# Designing a minibinder against a fungal carboxylic ester hydrolase

Target, a carboxylic ester hydrolase from Sordariomycetes: MPPYIAQVAVTHALVELLRDAELGGYHFDKVVGVGHSAGSTLTQGITTQYPQDFDVVILSGTSASAASVPLTMAAFNLINANTDSAPQFQHLPAGFLTQQSAAGIQFAFYRHPNFNEEAFRQQVAHKQTNTLGVLLTLGGIVAPSTEFTGPVDIVNGENDLVFCGGNCLYPTDQDSVVLSMFYPAASEGSQTYIAAGAGHSIAAHKSGPDSFKHMIQLSRDNGM

Starting binder, 64 residues: DPIDDLKDFLSNLPPRKKDSVIFPITNDEETARRLADEDDEVLELNLDGFKIYVIRVSDDDDDN

The two are predicted to dock like this:
């Protein structure tokens, strides 16, 4: 079974547990689904198959396009992680891949000079591995969520390379494209937000705090 | 097992008047951290290739 289908099923089971609340007498009236990057692909997929799981949906670091994926893969310059000097990788078998250099990570995820330098150094120091199969599924939104009627927020860094090729306002506002293409029944409270001068790793950028205020405010305005 | 971990988390929560959850799906820990307030209960779940967080929003009233 493809990992994506299994991940949708397990995630749905987790949401059912939250809403059922037979354990401990809790049930959660409001569930906000938030995705970032590949997590946005999974979150959107859940809203397609289970449109009642989330009351509010926020997708960040995503677009309707896969055109920038080859450039992103080239920037990663992937190597077997066990050949890297990082201590966390020394024991891994061949086939676990990582980015070769800090420069590739910065090129793909960060917009110089608008990011927190310590956050960047931490990402480089704690970089992770992926199998090739996971990396090849980036950007795979398969079908519109025609039955999701709640509010949707699409939040991208202005200069996201991975999903916008470096400019999420070109040729038009790419957040608006995601909203209209994948959420045609979303409620009137739906919004888009472009984090000024931010790359893909929005949280590490100088405009990051304003982006999260925007996400939190939408949730509060819809009963959170 | 993420199902068992969530069951344990839920069974230990104190009762609240307002029960809302933020459910981040991300490998970016900073994104998840920015969605939680200091007083929120947070569970991290690991699924093959990504993380899911369960953030139980605290009983701050509408004035906060």
């Amino acid at each position: 079974m493809p990992p994506y289908i299994a991940q949708v099923a397990v995630t749905h089971a987790l949401v059912e547990l939250l809403r059922d609340a037979e354990l401990g007498g809790y049930h959660f009236d409001k569930v906000v689904g938030v995705g970032h990057s590949a997590g946005s692909t999974l979150t959107q997929g859940i809203t397609t198959q289970y449109p009642q799981d989330f009351d509010v949906v926020i997708l960040s670091g995503t677009s309707a396009s896969a055109a920038s994926v080859p450039l992103t893969m080239a920037a990663f310059n992937l190597i077997n992680a066990n050949t890297d000097s990082a201590p966390q990788f020394q024991h891994l078998p061949a086939g676990f891949l990582t980015q070769q250099s800090a420069a590739g990570i910065q090129f793909a995820f960060y917009r110089h000079p608008n990011f927190n330098e310590e956050a960047f150094r931490q990402q480089v120091a704690h970089k992770q591995t992926n199998t090739l199969g996971v990396l090849l599924t980036l950007g795979g939104i398969v079908a519109p969520s025609t039955e999701f009627t709640g509010p949707v927020d699409i939040v991208n860094g202005e200069n996201d390379l991975v999903f916008c090729g470096g400019n999420c306002l070109y040729p038009t506002d790419q957040d608006s494209v995601v909203l209209s293409m994948f959420y045609p029944a979303a409620s009137e409270g739906s919004q888009t937000y472009i984090a000024a001068g931010a790359g893909h790793s929005i949280a590490a950028h100088k405009s990051g705090p304003d982006s999260f205020k925007h996400m939190i405010q939408l949730s509060r305005d819809n009963g959170m | 097992d993420p199902i068992d971990d969530l069951k344990d988390f839920l069974s230990n929560l104190p009762p609240r008047k307002k029960d809302s959850v933020i459910f981040p799906i991300t490998n970016d820990e900073e994104t998840a951290r920015r969605l939680a307030d200091e007083d929120d209960e947070v569970l991290e779940l690991n699924l093959d290739g990504f993380k899911i967080y369960v953030i139980r929003v605290s009983d701050d009233d509408d004035d906060n």

The site combined a target helix (Q7 to L18), a loop containing Y26 and F28, a strand (K30 to H36) and a helical patch around F212. The binder's first helix lay against the target's leucines, its first strand paired with the target strand, and its second helix covered F212. All structures and binding effects here are model predictions, not experimental findings.

## 1. L13→R + P15→L

In a binder loop, L13 touched and hydrogen-bonded to target Y26, which P15 only grazed. The predicted effect on binding was neutral, so the parent sequence (the best so far) stayed. R13 had no lasting contact, while L15 reached target Y26, H27 and F28. Loss and gain may have cancelled.

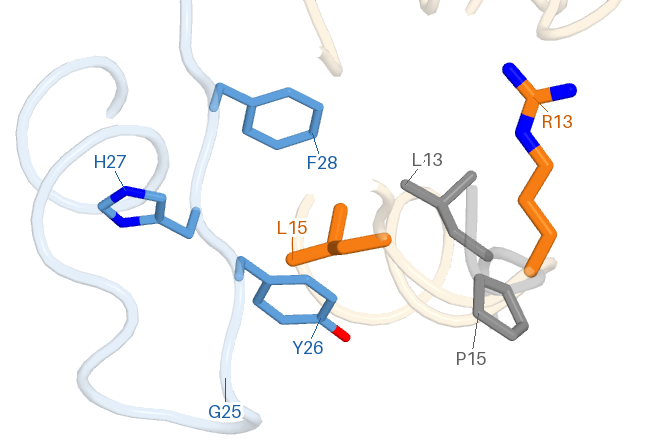
P15→L and L13→R near target Y26, H27 and F28, with old side chains gray, new ones orange and target residues blue. The close-ups each come from a single predicted structure, whose polar contacts are dashed; the text goes by what most predictions agree on, which may be fewer bonds.

## 2. L10→Y + V21→L + R34→V + I52→L

Binder L10 and V21 touched target F28, and V21 made backbone hydrogen bonds to target K30 and V32. On the second helix, R34 contacted target A203, P209 and F212, while strand residue I52 touched target T11.

In the predictions, this candidate fell far below the parent sequence. Y10 added target L18 and L23, and L52 kept T11, but L21 lost its backbone bonds and V34 reached only F212. Weaker strand pairing and the shortened side chain at 34 were both plausible causes.

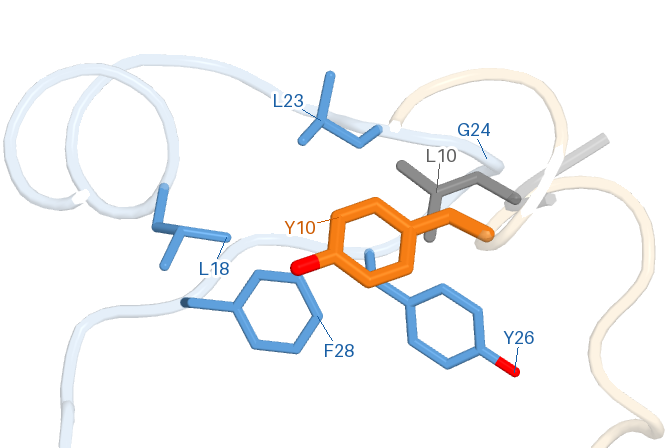
L10→Y near target L18, L23 and F28, with the old binder laid onto the new pose.

## 3. S20→I + L45→H

Binder S20, on the first strand, skimmed target F28, K30 and M224, and L45, on the second, rested against target L14. Put simply, the pair was predicted to make the binder stick far less tightly. No reliable pose emerged. Polar histidine may have suited the leucine surface poorly, though neither substitution was tried alone.

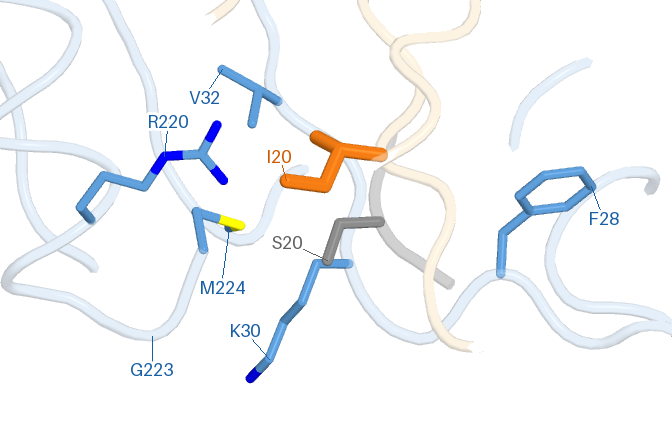
S20→I near target F28, K30 and M224.

## 4. T31→H + D62→P

Binder T31, on the second helix, touched target F212, while D62 in the tail had no stable contact. The computed effect was favorable, and this candidate became the parent sequence.

H31 kept F212, added target H36 and hydrogen-bonded to target S60. An imidazole can both lie against rings and bond to a hydroxyl, which suited this mixed surface. P62 stayed off the target, so H31 was the likelier contributor, although it was not isolated.

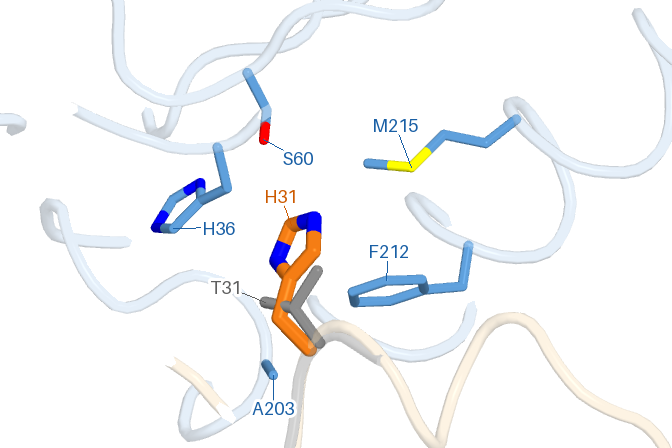
T31→H among target H36, S60 and F212.

## 5. D19→R + S20→V + I25→V + F50→Q

Binder D19, just before the first strand, touched target F28 and bonded to the backbone of target D29, and S20 now touched target M224. I25 paired with target V34 and H36 and contacted G39 and L42. On the third strand, F50 lay against target Q7 and L42.

This set outperformed the parent sequence in the predictions and replaced it. R19 formed a salt bridge with target D29, a hydrogen bond to H27 and added backbone pairing with K30. V20 touched target K30 and M224, V25 kept isoleucine's contacts, and Q50 largely let go. Replacing a negative charge beside an aspartate with a positive one probably helped, as may valine's preference for strands, but the credit could not be divided.

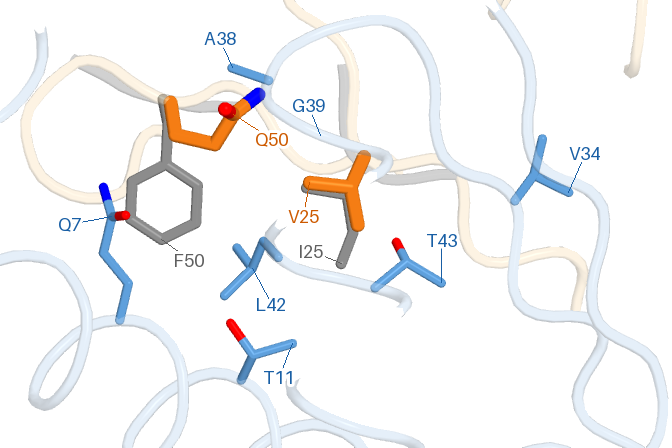
I25→V and F50→Q near target Q7, V34, G39 and L42.

## 6. K7→Y + L10→F + P14→E + R34→T

On the binder's first helix, K7 touched target L17 and L23, and L10 touched target L18 and F28. P14 brushed target Y26, and R34 contacted target F212 and bonded to the A203 backbone.

These substitutions were expected to loosen binding and were dropped. F10 gained target L23, but Y7 lost L17, E14 made no lasting contact and T34 lost A203. Threonine, like valine earlier, was probably too short to replace arginine's reach.

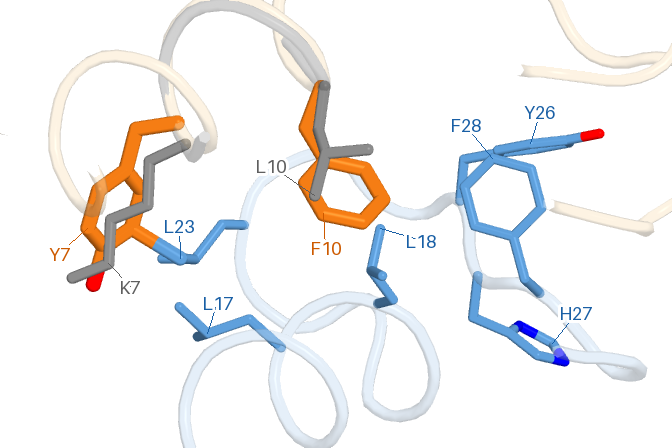
L10→F and K7→Y near target L17, L18, L23 and F28.

## 7. R19→W + V21→Y + L35→I + Q50→G

Binder R19 held the salt bridge to target D29, and V21 paired with the target strand beside L18 and F28. L35 touched target V34 and F212, while Q50 was only loosely engaged.

The modelled effect was strongly detrimental. The pose moved: W19 lay against target K30 and M224, Y21 bonded to target S219, and binder V20 took over the pairing with K30 and V32. I35 kept only F212, and G50 had no stable contact. The bulky aromatics may have pushed the strand out of register.

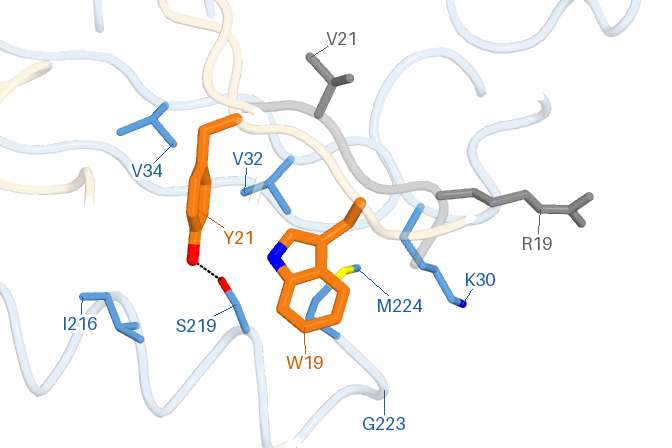
R19→W and V21→Y near target K30, V32, S219 and M224, with the old binder laid onto the new pose.

## 8. L6→R + V20→L

Binder L6 nestled among target L14, L17 and L18, and V20 touched target K30 and M224. The predictions put this candidate far behind the parent sequence and could not place it reliably. Burying a charge among leucines was the likeliest problem, though L20 may have contributed.

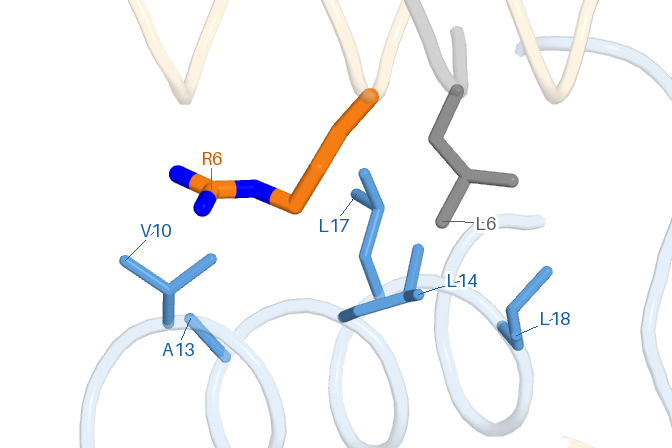
L6→R facing target L14, L17 and L18.

## 9. V21→L + F23→M

Binder V21 touched target L18 and F28, and its strand neighbor F23 filled a pocket formed by target T11, L14, V15, L18 and F54. The binder was predicted to hold on much less tightly.

Both positions kept their backbone bonds, and L21 kept valine's contacts, but M23 reached only target V15 and F54. Flexible methionine apparently could not fill the space of a broad, flat ring.

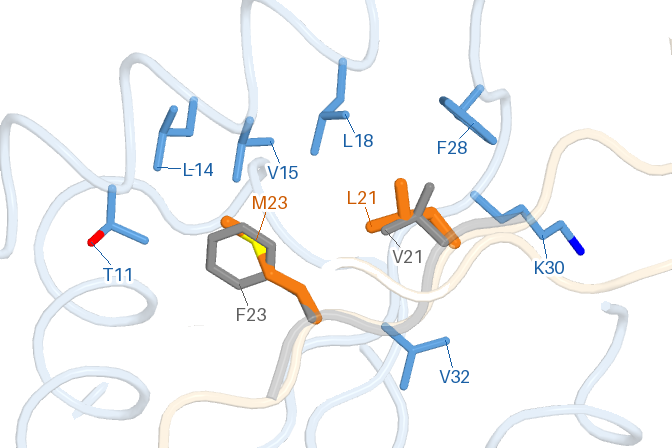
F23→M and V21→L near target T11, L14, V15, L18 and F28.

## 10. I3→V + L13→Y + V20→E + F23→W

Binder I3 touched target A13 and L14, L13 touched target F28, V20 lay by target K30 and M224, and F23 occupied its pocket. The computed effect was severely unfavorable, with no trustworthy pose. Tryptophan may have overfilled the pocket, but the accompanying substitutions left that uncertain.

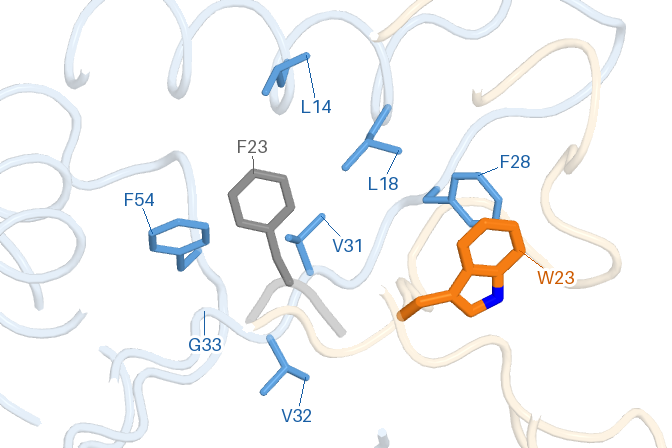
F23→W near target L14, L18, V32 and F54, with the variant laid onto the earlier design's pose.

## 11. P14→L + R16→M

Both binder loop residues had only glancing contact with target Y26. This candidate was predicted to underperform the parent sequence by a wide margin.

Neither new side chain engaged the target, the pose shifted, and binder I3 and L6 lost hydrophobic contacts. The old residues' slight contacts did not explain so large a loss. Proline may have been holding the loop in shape.

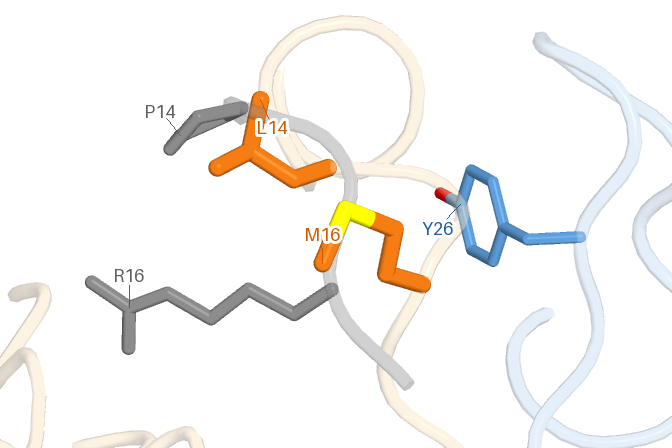
R16→M and P14→L near target Y26.

## 12. P15→L + F23→I + L35→Y + R56→Q

Binder P15 touched target Y26, F23 sat in its pocket, L35 contacted target V34 and F212, and third-strand R56 leaned on target F28. Together, the substitutions were expected to weaken the grip greatly.

The pose shifted, and I23 gained target V31 but lost T11 and V15. Y35 added target M215, while L15 and Q56 made only faint contact. Since P15→L had appeared in a neutral candidate, suspicion fell more on the poorer pocket fit or the bulk of Y35.

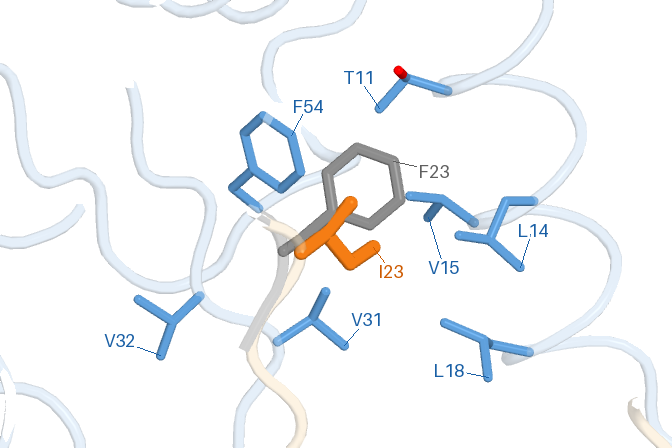
F23→I among target T11, L14, V15, L18 and F54.

## 13. V21→F + R56→V

Binder V21 and R56 both touched target F28, and V21 also contacted target L18. The predicted effect was detrimental. F21 kept L18 and its backbone bonds, but both positions lost F28, as did binder L10 and R19. Uncovering that aromatic ring probably accounted for the decline.

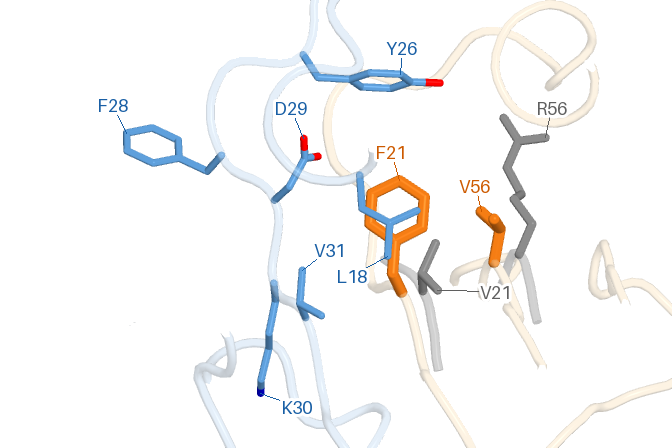
V21→F and R56→V near target L18, Y26 and F28.

## 14. K51→R + R56→Q

On the binder's third strand, K51 grazed target Q128 and R56 touched target F28. This candidate roughly matched the parent sequence in the predictions and was not adopted. R51 remained peripheral, while Q56 kept F28 and hydrogen-bonded to target Y26. Reach seemed more important than charge at 56.

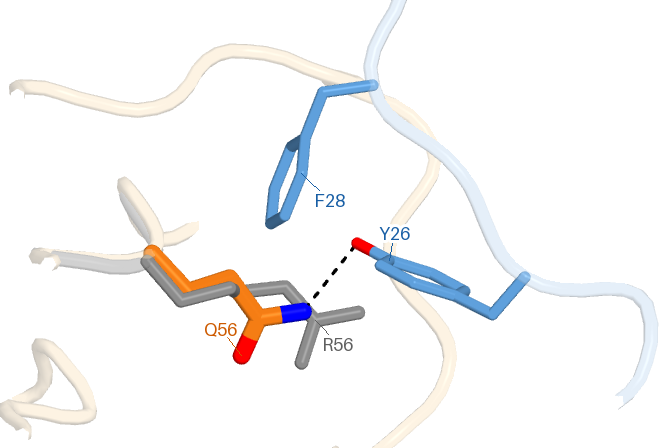
R56→Q beside target Y26 and F28.

## 15. P24→V + V25→P

At the end of the binder's first strand, P24 brushed target V34, and V25 paired with target V34 and H36 while touching G39 and L42. The binder was modelled to stick about as before, so the parent sequence stayed.

P25, lacking an amide hydrogen, lost the bond to V34, and it also lost L42. Closer contact with target V34 from binder V24 and I22 may have compensated.

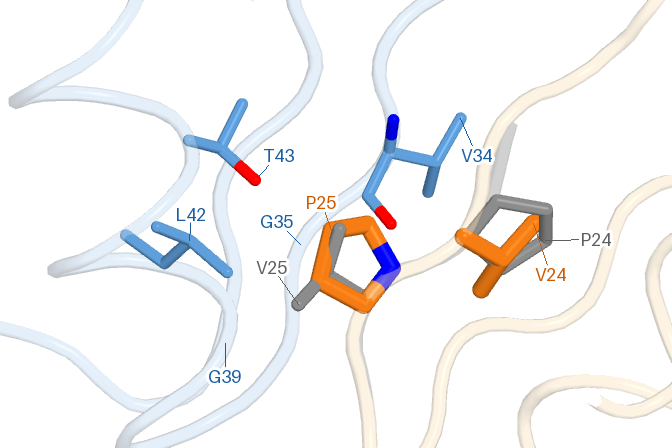
V25→P and P24→V near target V34, G39 and L42.

## 16. P2→A + V25→I

Binder P2, in the first helix, skimmed target V10 and L14, while V25 paired with the target strand beside G39 and L42. The computed effect was neutral, and the parent sequence was retained. A2 stayed marginal and I25 reproduced valine's contacts, suggesting that I25→V had contributed little to candidate 5.

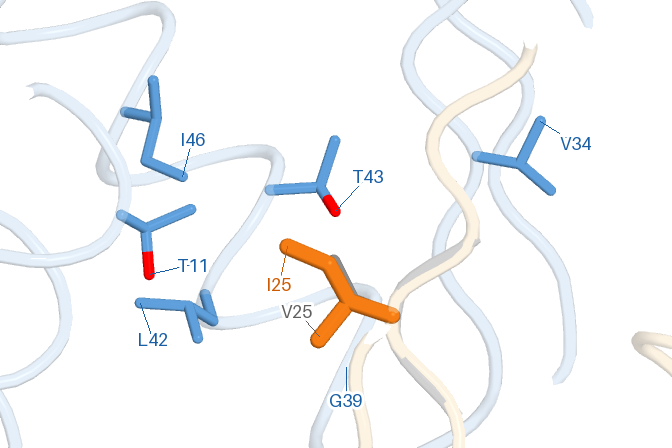
V25→I near target V34, G39 and L42.

## The best design

Candidate 5 was the best overall, carrying D19→R + S20→V + I25→V + T31→H + F50→Q + D62→P. It had a confidently modelled interface and was predicted to bind far better than the start.

Final sequence: DPIDDLKDFLSNLPPRKKRVVIFPVTNDEEHARRLADEDDEVLELNLDGQKIYVIRVSDDDPDN

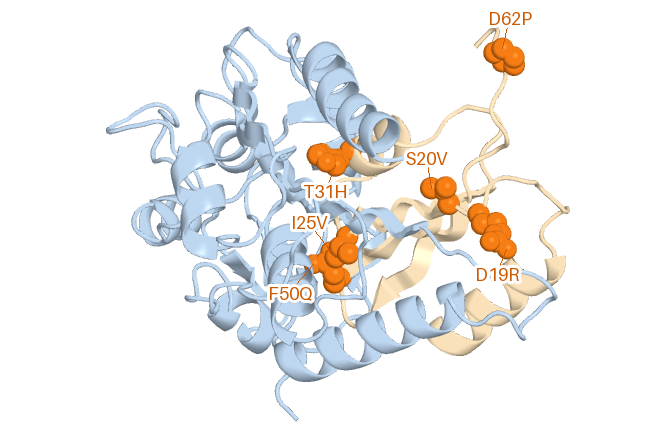
The final complex, with the target pale blue, the binder pale orange and side chains that differ from the start as orange spheres.

## What this target wants

The predictions favored a binder strand paired with target D29 to H36, with arginine at 19 beside the aspartate, compact valines at 20 and 21, and phenylalanine in the pocket at 23. Position 25 accepted valine or isoleucine. Around that strand, they favored aliphatic residues at binder 3, 6, 10 and 45 against the target helix and F28, plus a long side chain at 56. On the second helix, the preferred combination was H31 by target H36 and S60, R34 reaching A203, and L35 against V34 and F212.

Substitutions always came in groups, so the warnings are inferences. The predictions argued against charged or polar groups facing the target's leucines, larger residues at binder 20 or 21, replacing F23 or P14, and shortening R34.